Fitting a minibinder to the surface of MecI

The patch of MecI that this binder covers is built mostly from helices, with strands and loops alongside, and it mixes arginines and lysines with small polar groups and aromatic rings. MecI is a repressor that regulates methicillin resistance in staphylococci.

The target sequence is: MKIFDSELRVLNVLWEEQEIRASQVCKILEEKIGWNRNTTYTVIKKCIEKGYIERTEPHFICKILLSKEEVQKQSVSNLVEKFFDGSKSEFMKTFLEKQTFTQQEKDELKKMINEWN

The starting binder, 87 residues long, is: SEEKIKKLKELYEKYKDRFAELEKETGEEFFKNPEEFAAMSMGNPKKGNKFARKLVKFLEKEGLKEEADDFQEVFYDNAPDEDVNLN

The two are predicted to dock like this:
Amino acid sequence: MKIFDSELRVLNVLWEEQEIRASQVCKILEEKIGWNRNTTYTVIKKCIEKGYIERTEPHFICKILLSKEEVQKQSVSNLVEKFFDGSKSEFMKTFLEKQTFTQQEKDELKKMINEWN
Amino acid sequence: SEEKIKKLKELYEKYKDRFAELEKETGEEFFKNPEEFAAMSMGNPKKGNKFARKLVKFLEKEGLKEEADDFQEVFYDNAPDEDVNLN
Repeated sequence: MKIFDSELRVLNVLWEEQEIRASQVCKILEEKIGWNRNTTYTVIKKCIEKGYIERTEPHFICKILLSKEEVQKQSVSNLVEKFFDGSKSEFMKTFLEKQTFTQQEKDELKKMINEWN
Repeated sequence: SEEKIKKLKELYEKYKDRFAELEKETGEEFFKNPEEFAAMSMGNPKKGNKFARKLVKFLEKEGLKEEADDFQEVFYDNAPDEDVNLN
């Protein structure tokens, strides 16, 4: 399954808002990234064709069909396979070395690792 | 398309009293009947897009959110797909 960046922008709105009218998706994306409404409707229709979104009537309600968590899991797995030869440890090393973390984030990571057993 | 024109005329009839207020405010007479409303919405792309923007802005300003959403659904759902960079 290939999710284009433009499609992901629509999906991110719906993962947060759940079920809303296409016109409301247009408002959000116009405000956040400056998409005109024709662009947003075109991408929404493509998401429907691919089965990422369900359209219900009346009022063109967009209902998200893809789990955010499952898409995240698959995307990370694909990234690890493609760029780190399947090595989760090399991915994690690179990510931790290249990213800046707040103290709260570090504390949460330490807690998660300590509880991993 | 014929489906878009039919839906635009139905929208006009549903909200024609509000459209009469818009005509008085703007001084434009394209709201006289459902045929003219549909024609303005289906005009050349520049005029159609300008009309759509004005109508949506007016309806939202007046607190007519459902009317604005209904129009956008009809206007943009039935518009030709735009070439977009999907990446």

The binder meets the target mainly through its fourth helix and the loop that follows. Every replacement is made in the binder, and each mutant is built on and compared with the running best, initially the starting design. All structures and effects here are computed predictions, plausible but untested by experiment.

What would you expect from asparagine in place of Gln72, tryptophan in place of Tyr76 and asparagine in place of Ala79? Expect weaker binding, probably. Gln72 hydrogen bonds to the target's Arg37, Tyr76 rests against the target's Arg37, Asn38 and Tyr41, and Ala79 makes only glancing contact. The mutant cannot be placed reliably. A shorter amide might fall short and a larger ring might crowd the site, but their effects cannot be separated.

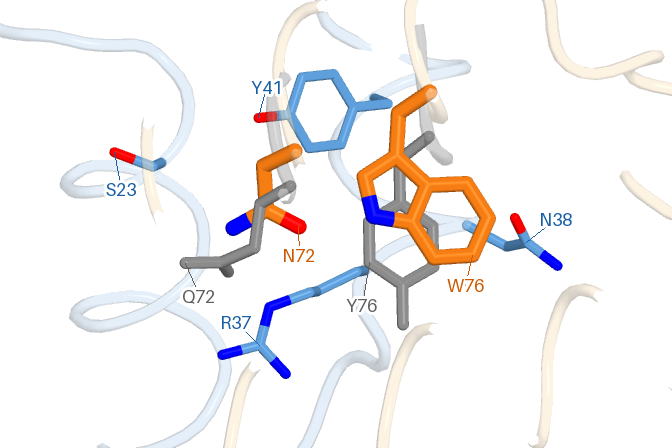
Tryptophan in place of Tyr76 and asparagine in place of Gln72 near target Arg37 and Tyr41, with old side chains gray, new ones orange and target residues blue. Only one of the repeated predictions is pictured each time, with dashes for its possible hydrogen bonds; the text follows the consensus of the predictions, so the two can differ.

What do arginine in place of Glu60, proline in place of Asp69 and methionine in place of Asp81 do to binding? They are predicted to weaken it. Glu60 and Asp81 form salt bridges with the target's Lys27 and Lys45 respectively, while Asp69 hydrogen bonds to its Ser23. No convincing complex emerges, perhaps because acids are removed opposite a basic surface and proline strains the fourth helix.

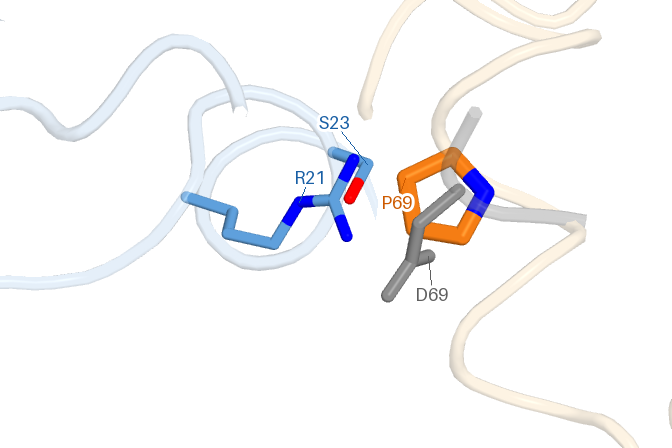
Proline in place of Asp69, overlaid on the earlier pose, near target Arg21 and Ser23.

Is the effect on affinity of alanine in place of Lys65, aspartate in place of Gln72 and threonine in place of Tyr76 positive, negative or null? Negative, by prediction. Lys65 only grazes the target, whereas Gln72 and Tyr76 both lie against its Arg37. Threonine offers much less surface than a ring and suits helices poorly, though the mutant's position is too uncertain to confirm a cause.

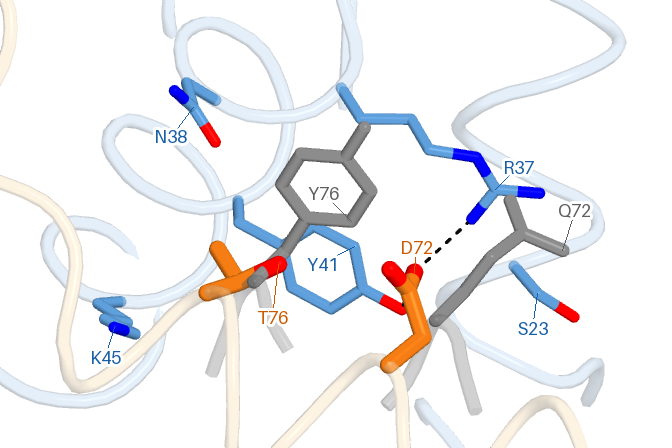
Threonine in place of Tyr76 and aspartate in place of Gln72 near target Arg37, Asn38 and Tyr41.

Do methionine in place of Tyr76 and asparagine in place of Glu82 bring stronger binding than that of the running best? No, modelled binding weakens. Glu82, in the loop, hydrogen bonds to the target's Thr39 and Thr42. The mutant finds no clear seat, and either shortening this residue or losing the ring at 76 could be responsible.

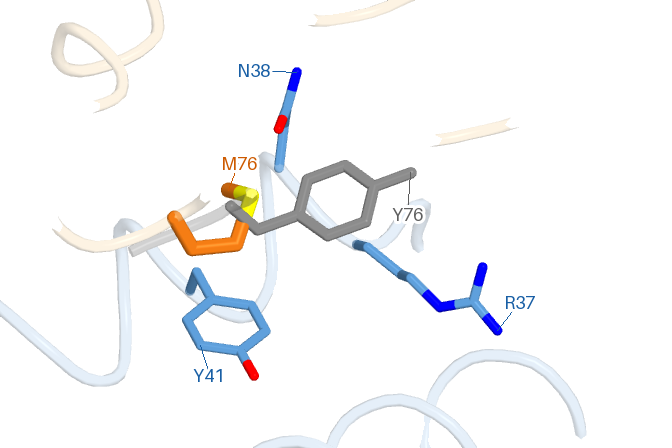
Methionine in place of Tyr76 near target Arg37, Asn38 and Tyr41.

What would you expect from glutamate in place of Arg53 and phenylalanine in place of Tyr76? Expect stronger binding, probably. Arg53, on the third helix, has no lasting contact, but Glu53 forms a salt bridge with the target's Arg37 and hydrogen bonds to its backbone, despite the like charge of target Glu30 nearby. Phe76 keeps the ring's packing and adds a backbone hydrogen bond to target Lys45.

The binder's Asn49, Val56 and Lys57 also join the interface, while Gln72 stops packing against target Arg37. The charge reversal plausibly draws the third helix in, although neither replacement is tested alone. This mutant becomes the running best.

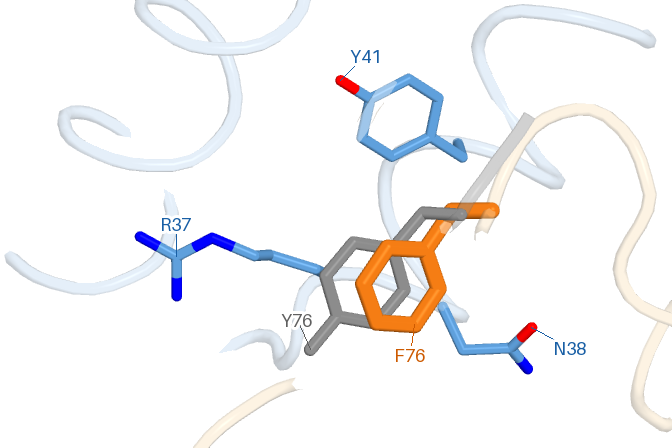
Phenylalanine in place of Tyr76 near target Arg37, Asn38 and Tyr41.

What do prolines in place of Glu53 and Asp77 do to binding? They weaken it greatly in the prediction. These acids pair with the target's Arg37 and Arg55 respectively, and both sit in helices. Proline has neither their charge nor the backbone amide hydrogen a helix uses, which may be why no dependable complex forms.

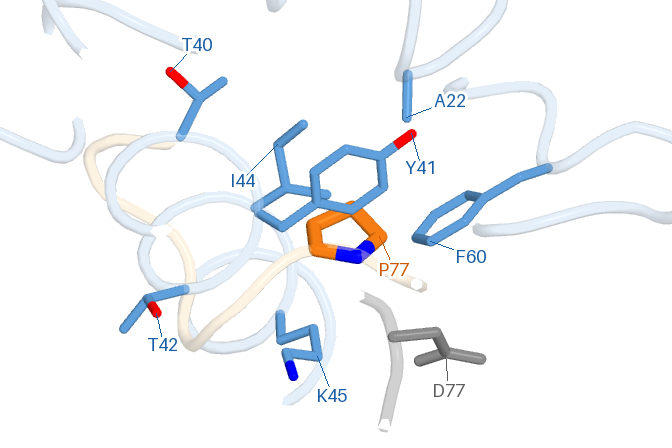
Proline in place of Asp77, overlaid on the earlier pose, near target Tyr41, Lys45 and Phe60.

Is the effect of leucine in place of Asp69, asparagine in place of Glu82 and arginine in place of Leu86 positive, negative or null? Strongly negative, as computed. On the target, Asp69 engages Arg21 and Ser23, Glu82 bonds to Asn38, and Leu86 leans on Phe4. The mutant's placement is unresolved, but leucine cannot make aspartate's polar bonds, and arginine adds positive charge near an already basic surface.

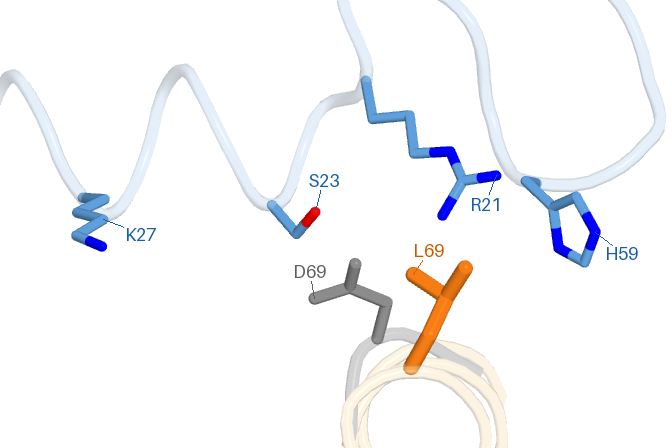
Leucine in place of Asp69 near target Arg21 and Ser23.

Do methionine in place of Phe76 and glutamate in place of Leu86 improve on the running best? No, predicted binding falls sharply, with no trustworthy arrangement of the two chains. A flexible side chain replaces the ring beside the target's Tyr41, and an acid replaces the leucine beside its Phe4 and Asp5. Either could be costly.

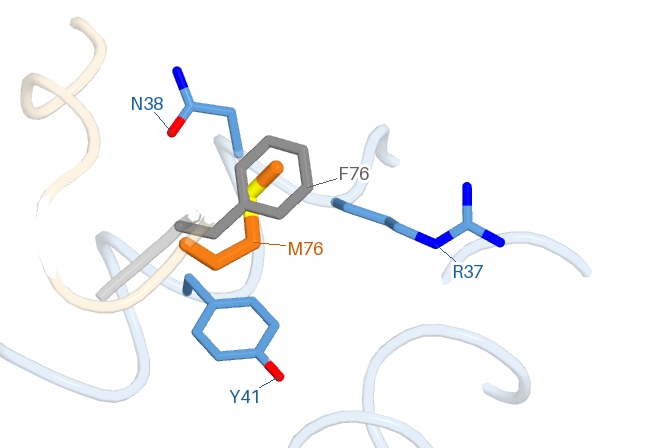
Methionine in place of Phe76 near target Arg37, Asn38 and Tyr41.

What would you expect from aspartate in place of Val56, arginine in place of Glu73 and aspartate in place of Phe76? Expect much weaker binding. Val56 and Phe76 supply nonpolar packing around the target's Arg37, and Glu73 pairs with its Arg21. The new contacts cannot be read with confidence, but the mutant probably loses that packing and sets arginine against arginine.

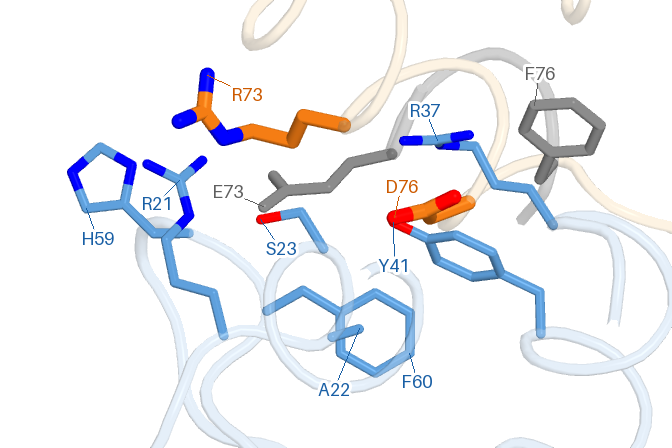
Aspartate in place of Phe76 and arginine in place of Glu73, overlaid on the earlier pose, near target Arg21, Arg37 and Tyr41.

What does tyrosine in place of Lys57 do to binding? It is predicted to weaken it severely. Lys57 reaches from the third helix to form a salt bridge with the target's Glu30, whereas tyrosine finds no steady partner. The binder's Glu66 also loses its bridge to target Arg21. Extra packing by Gln72 and Leu86 apparently fails to make up for the lost charge pairs.

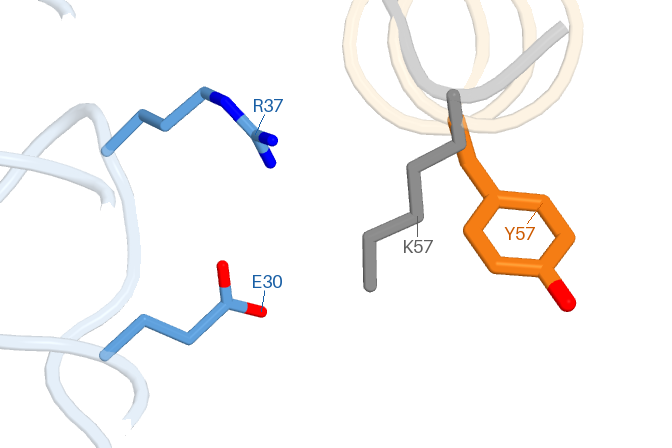
Tyrosine in place of Lys57 near target Glu30 and Arg37.

Is the effect on affinity of aspartate in place of Glu73 positive, negative or null? Positive, in the prediction. Both acids pair with the target's Arg21 and touch its Phe60, but aspartate trades packing against target His59 for hydrogen bonding to target Tyr41. Gln72 also settles back against target Arg37. Being one carbon shorter seems to allow a snugger polar fit with the same charge, and Asp73 joins the running best.

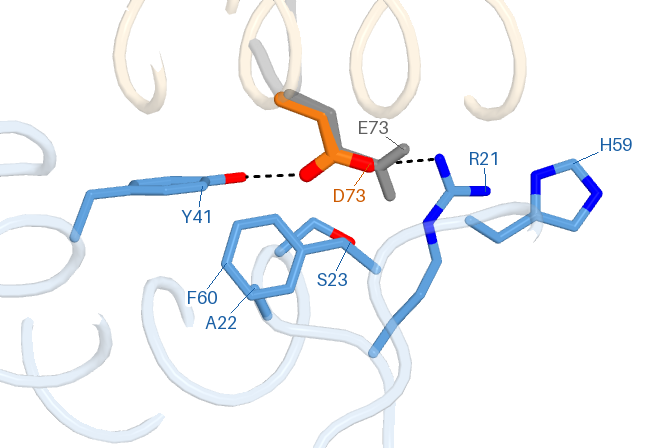
Aspartate in place of Glu73 near target Arg21, Tyr41, His59 and Phe60.

Do isoleucine in place of Val56, tyrosine in place of Phe76 and threonine in place of Asp81 bring stronger binding? Yes, stronger binding is predicted. Ile56 still lies against the target's Arg37, Tyr76 keeps the contacts of phenylalanine, and Thr81 stays on target Thr42 while giving up the salt bridge to target Lys45.

Elsewhere, Asp70 gains a hydrogen bond to target His59 and Asn49 leaves target Asn38. Glu53 loses its bond to the target backbone but escapes the like charge of target Glu30. These mixed changes single out no cause, and all three replacements are carried forward.

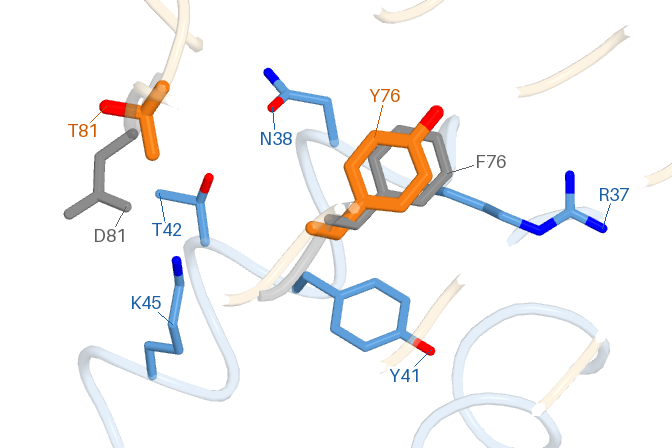
Tyrosine in place of Phe76 and threonine in place of Asp81 near target Tyr41, Thr42 and Lys45.

What would you expect from glutamine in place of Asp77? Expect far weaker binding. The salt bridge to the target's Arg55 becomes an ordinary hydrogen bond. Backbone bonding to target Lys45 shifts from binder positions 76 and 77 to Ala79, and Glu60 loses a bridge to target Arg37. This site appears to need the charge, the short reach or both.

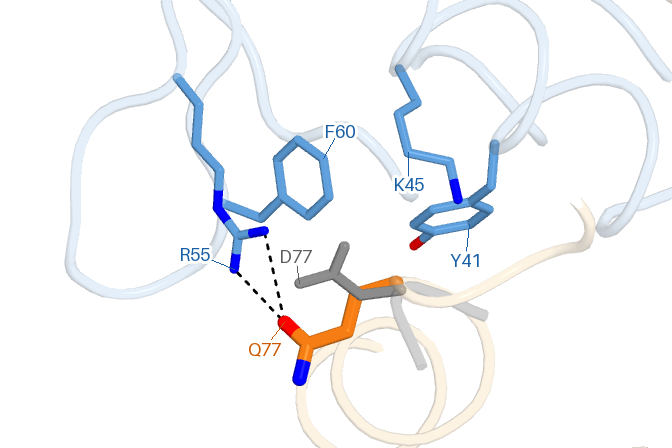
Glutamine in place of Asp77 near target Lys45, Arg55 and Phe60.

What do aspartates in place of Glu36 and Glu82 do to binding? They weaken it, as modelled. Position 36, on the second helix, has no stable contact either way, and position 82 loses only a light touch on target Asn38. Glu60 and Glu66 lose their salt bridges while Asp69 gains one, but the contacts at the replaced sites do not explain the result.

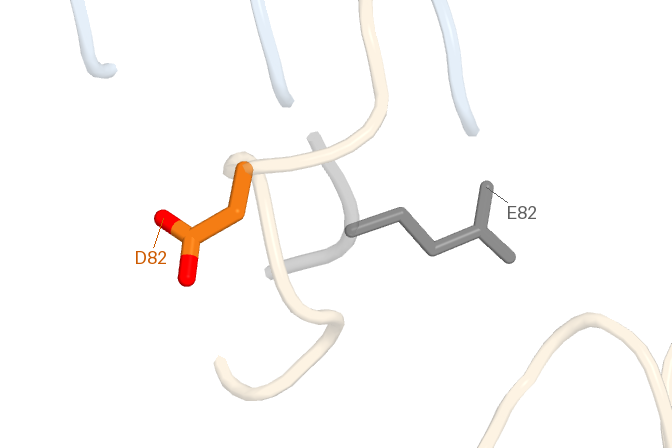
Aspartate in place of Glu82, with the old binder overlaid on the new pose and no target residue close enough to draw.

Is the effect of glutamate in place of Leu86, on its own, positive, negative or null? Strongly negative for predicted affinity. Leucine, near the binder's tip, rests against the target's Lys46. Glutamate lies instead along the target's Phe4, Asp5 and Ser6. It touches more residues, but repulsion from Asp5 and the loss of a nonpolar side chain probably outweigh that. Glu66 also lets go of target Arg21.

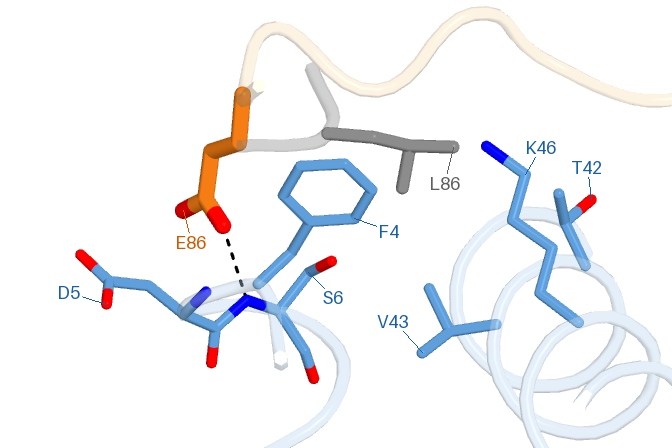
Glutamate in place of Leu86 near target Phe4, Asp5, Ser6 and Lys46.

Does histidine in place of Glu66 bring stronger binding than that of the running best? No, computed binding drops steeply. Glu66, early in the fourth helix, pairs with the target's Arg21, while the mostly neutral histidine holds no contact. Asp77 gains packing against target Phe60, but the salt bridge seems to matter more.

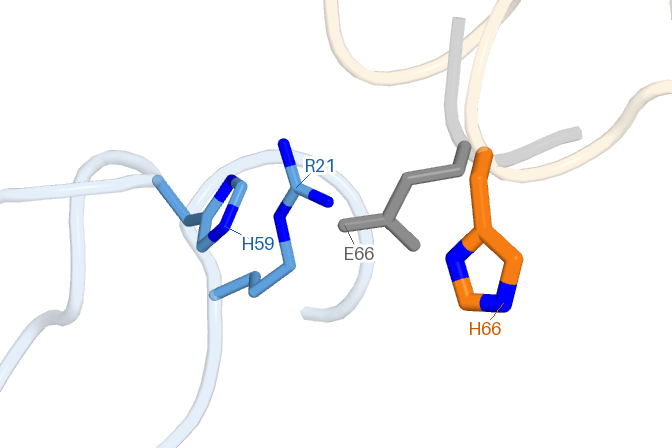
Histidine in place of Glu66 near target Arg21 and His59.

What would you expect from glutamate in place of Ala79, aspartate in place of Pro80 and serine in place of Thr81? Expect a large loss of binding. Locally, little changes: position 79 still skims target Lys45, 80 loses a faint contact with target Asn38, and 81 stays on target Thr42. Removing proline may loosen the loop, and Glu66 again parts from target Arg21, but the cause is uncertain.

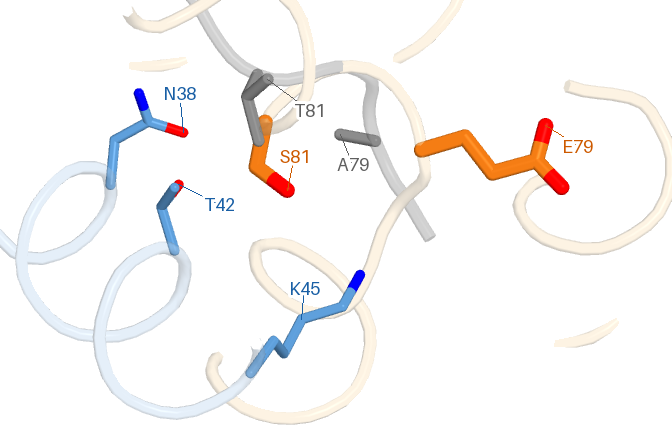
Serine in place of Thr81 and glutamate in place of Ala79 near target Asn38, Thr42 and Lys45.

What does phenylalanine in place of Gln72 do to binding? It greatly weakens predicted binding. Glutamine fits against the target's Ser23 and Arg37 and hydrogen bonds to the latter. The mutant has no well-defined position on the target, suggesting that a rigid ring unable to make that bond fits badly here.

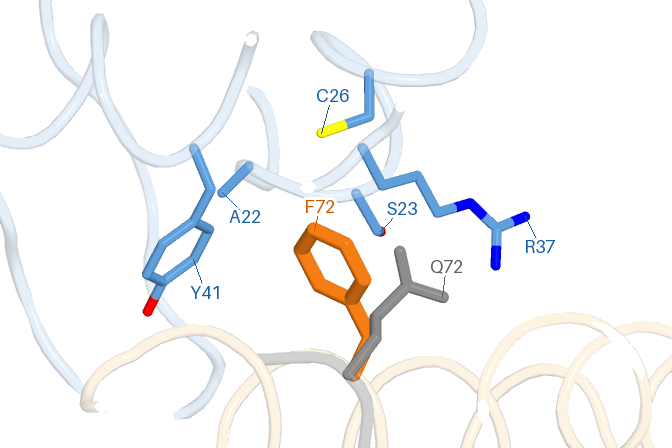
Phenylalanine in place of Gln72 near target Ser23, Arg37 and Tyr41.

Is the effect of tryptophan in place of Gln72 positive, negative or null? Strongly negative, by prediction, and again without a reliable complex. Tryptophan is bulkier still and lacks glutamine's oxygen for accepting a hydrogen bond from target Arg37. Both rings point to a preference for a slim polar side chain.

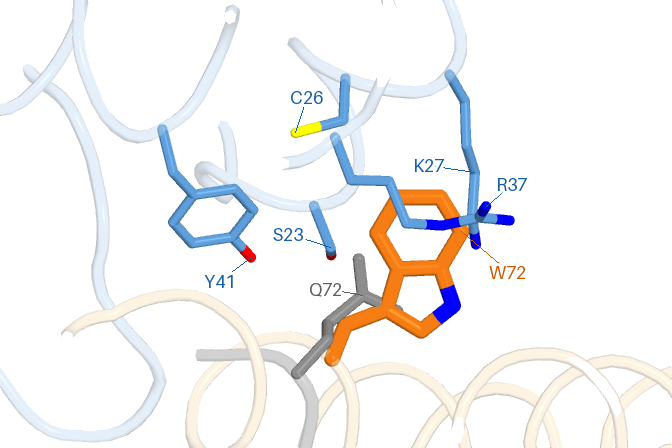
Tryptophan in place of Gln72 near target Ser23, Arg37 and Tyr41.

The best design overall has glutamate in place of Arg53, isoleucine in place of Val56, aspartate in place of Glu73 and threonine in place of Asp81, with position 76 back at tyrosine. It is predicted to bind far better than the start.

Its sequence is: SEEKIKKLKELYEKYKDRFAELEKETGEEFFKNPEEFAAMSMGNPKKGNKFAEKLIKFLEKEGLKEEADDFQDVFYDNAPTEDVNLN

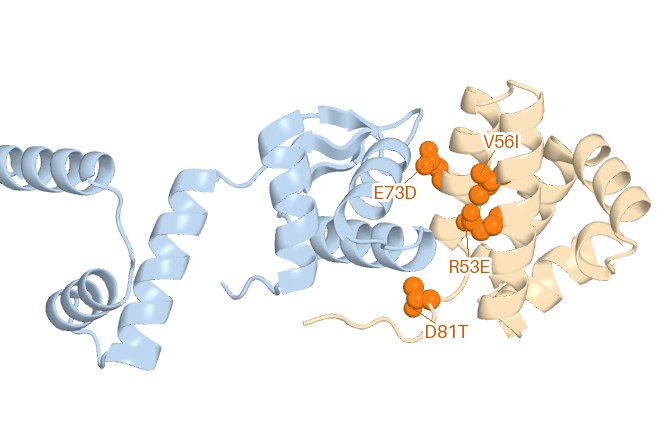
The final complex, with the target pale blue, the binder pale orange and side chains that differ from the start as orange spheres.

The predictions favor a binder that meets MecI's arginines with acids. On the fourth helix, Glu66, Asp70 and Asp73 pair with target Arg21, Asp69 bonds to target Ser23, and Asp77 pairs with target Arg55. Length counts too, with aspartate preferred to glutamate at 73. Around target Arg37, the favored arrangement combines charge from Glu53 and Glu60, a hydrogen bond from Gln72, and packing from Ile56 and a tyrosine or phenylalanine at 76.

In the loop, the predictions accept threonine at 81 and favor leucine over glutamate at 86. They also favor keeping Lys57, although its salt bridge is absent from the final interface. They argue against large rings at 72 and against giving up the acids at 66 and 77. Less directly, since the evidence comes from combined replacements, they also disfavor prolines in the contacting helices and nonaromatic residues at 76.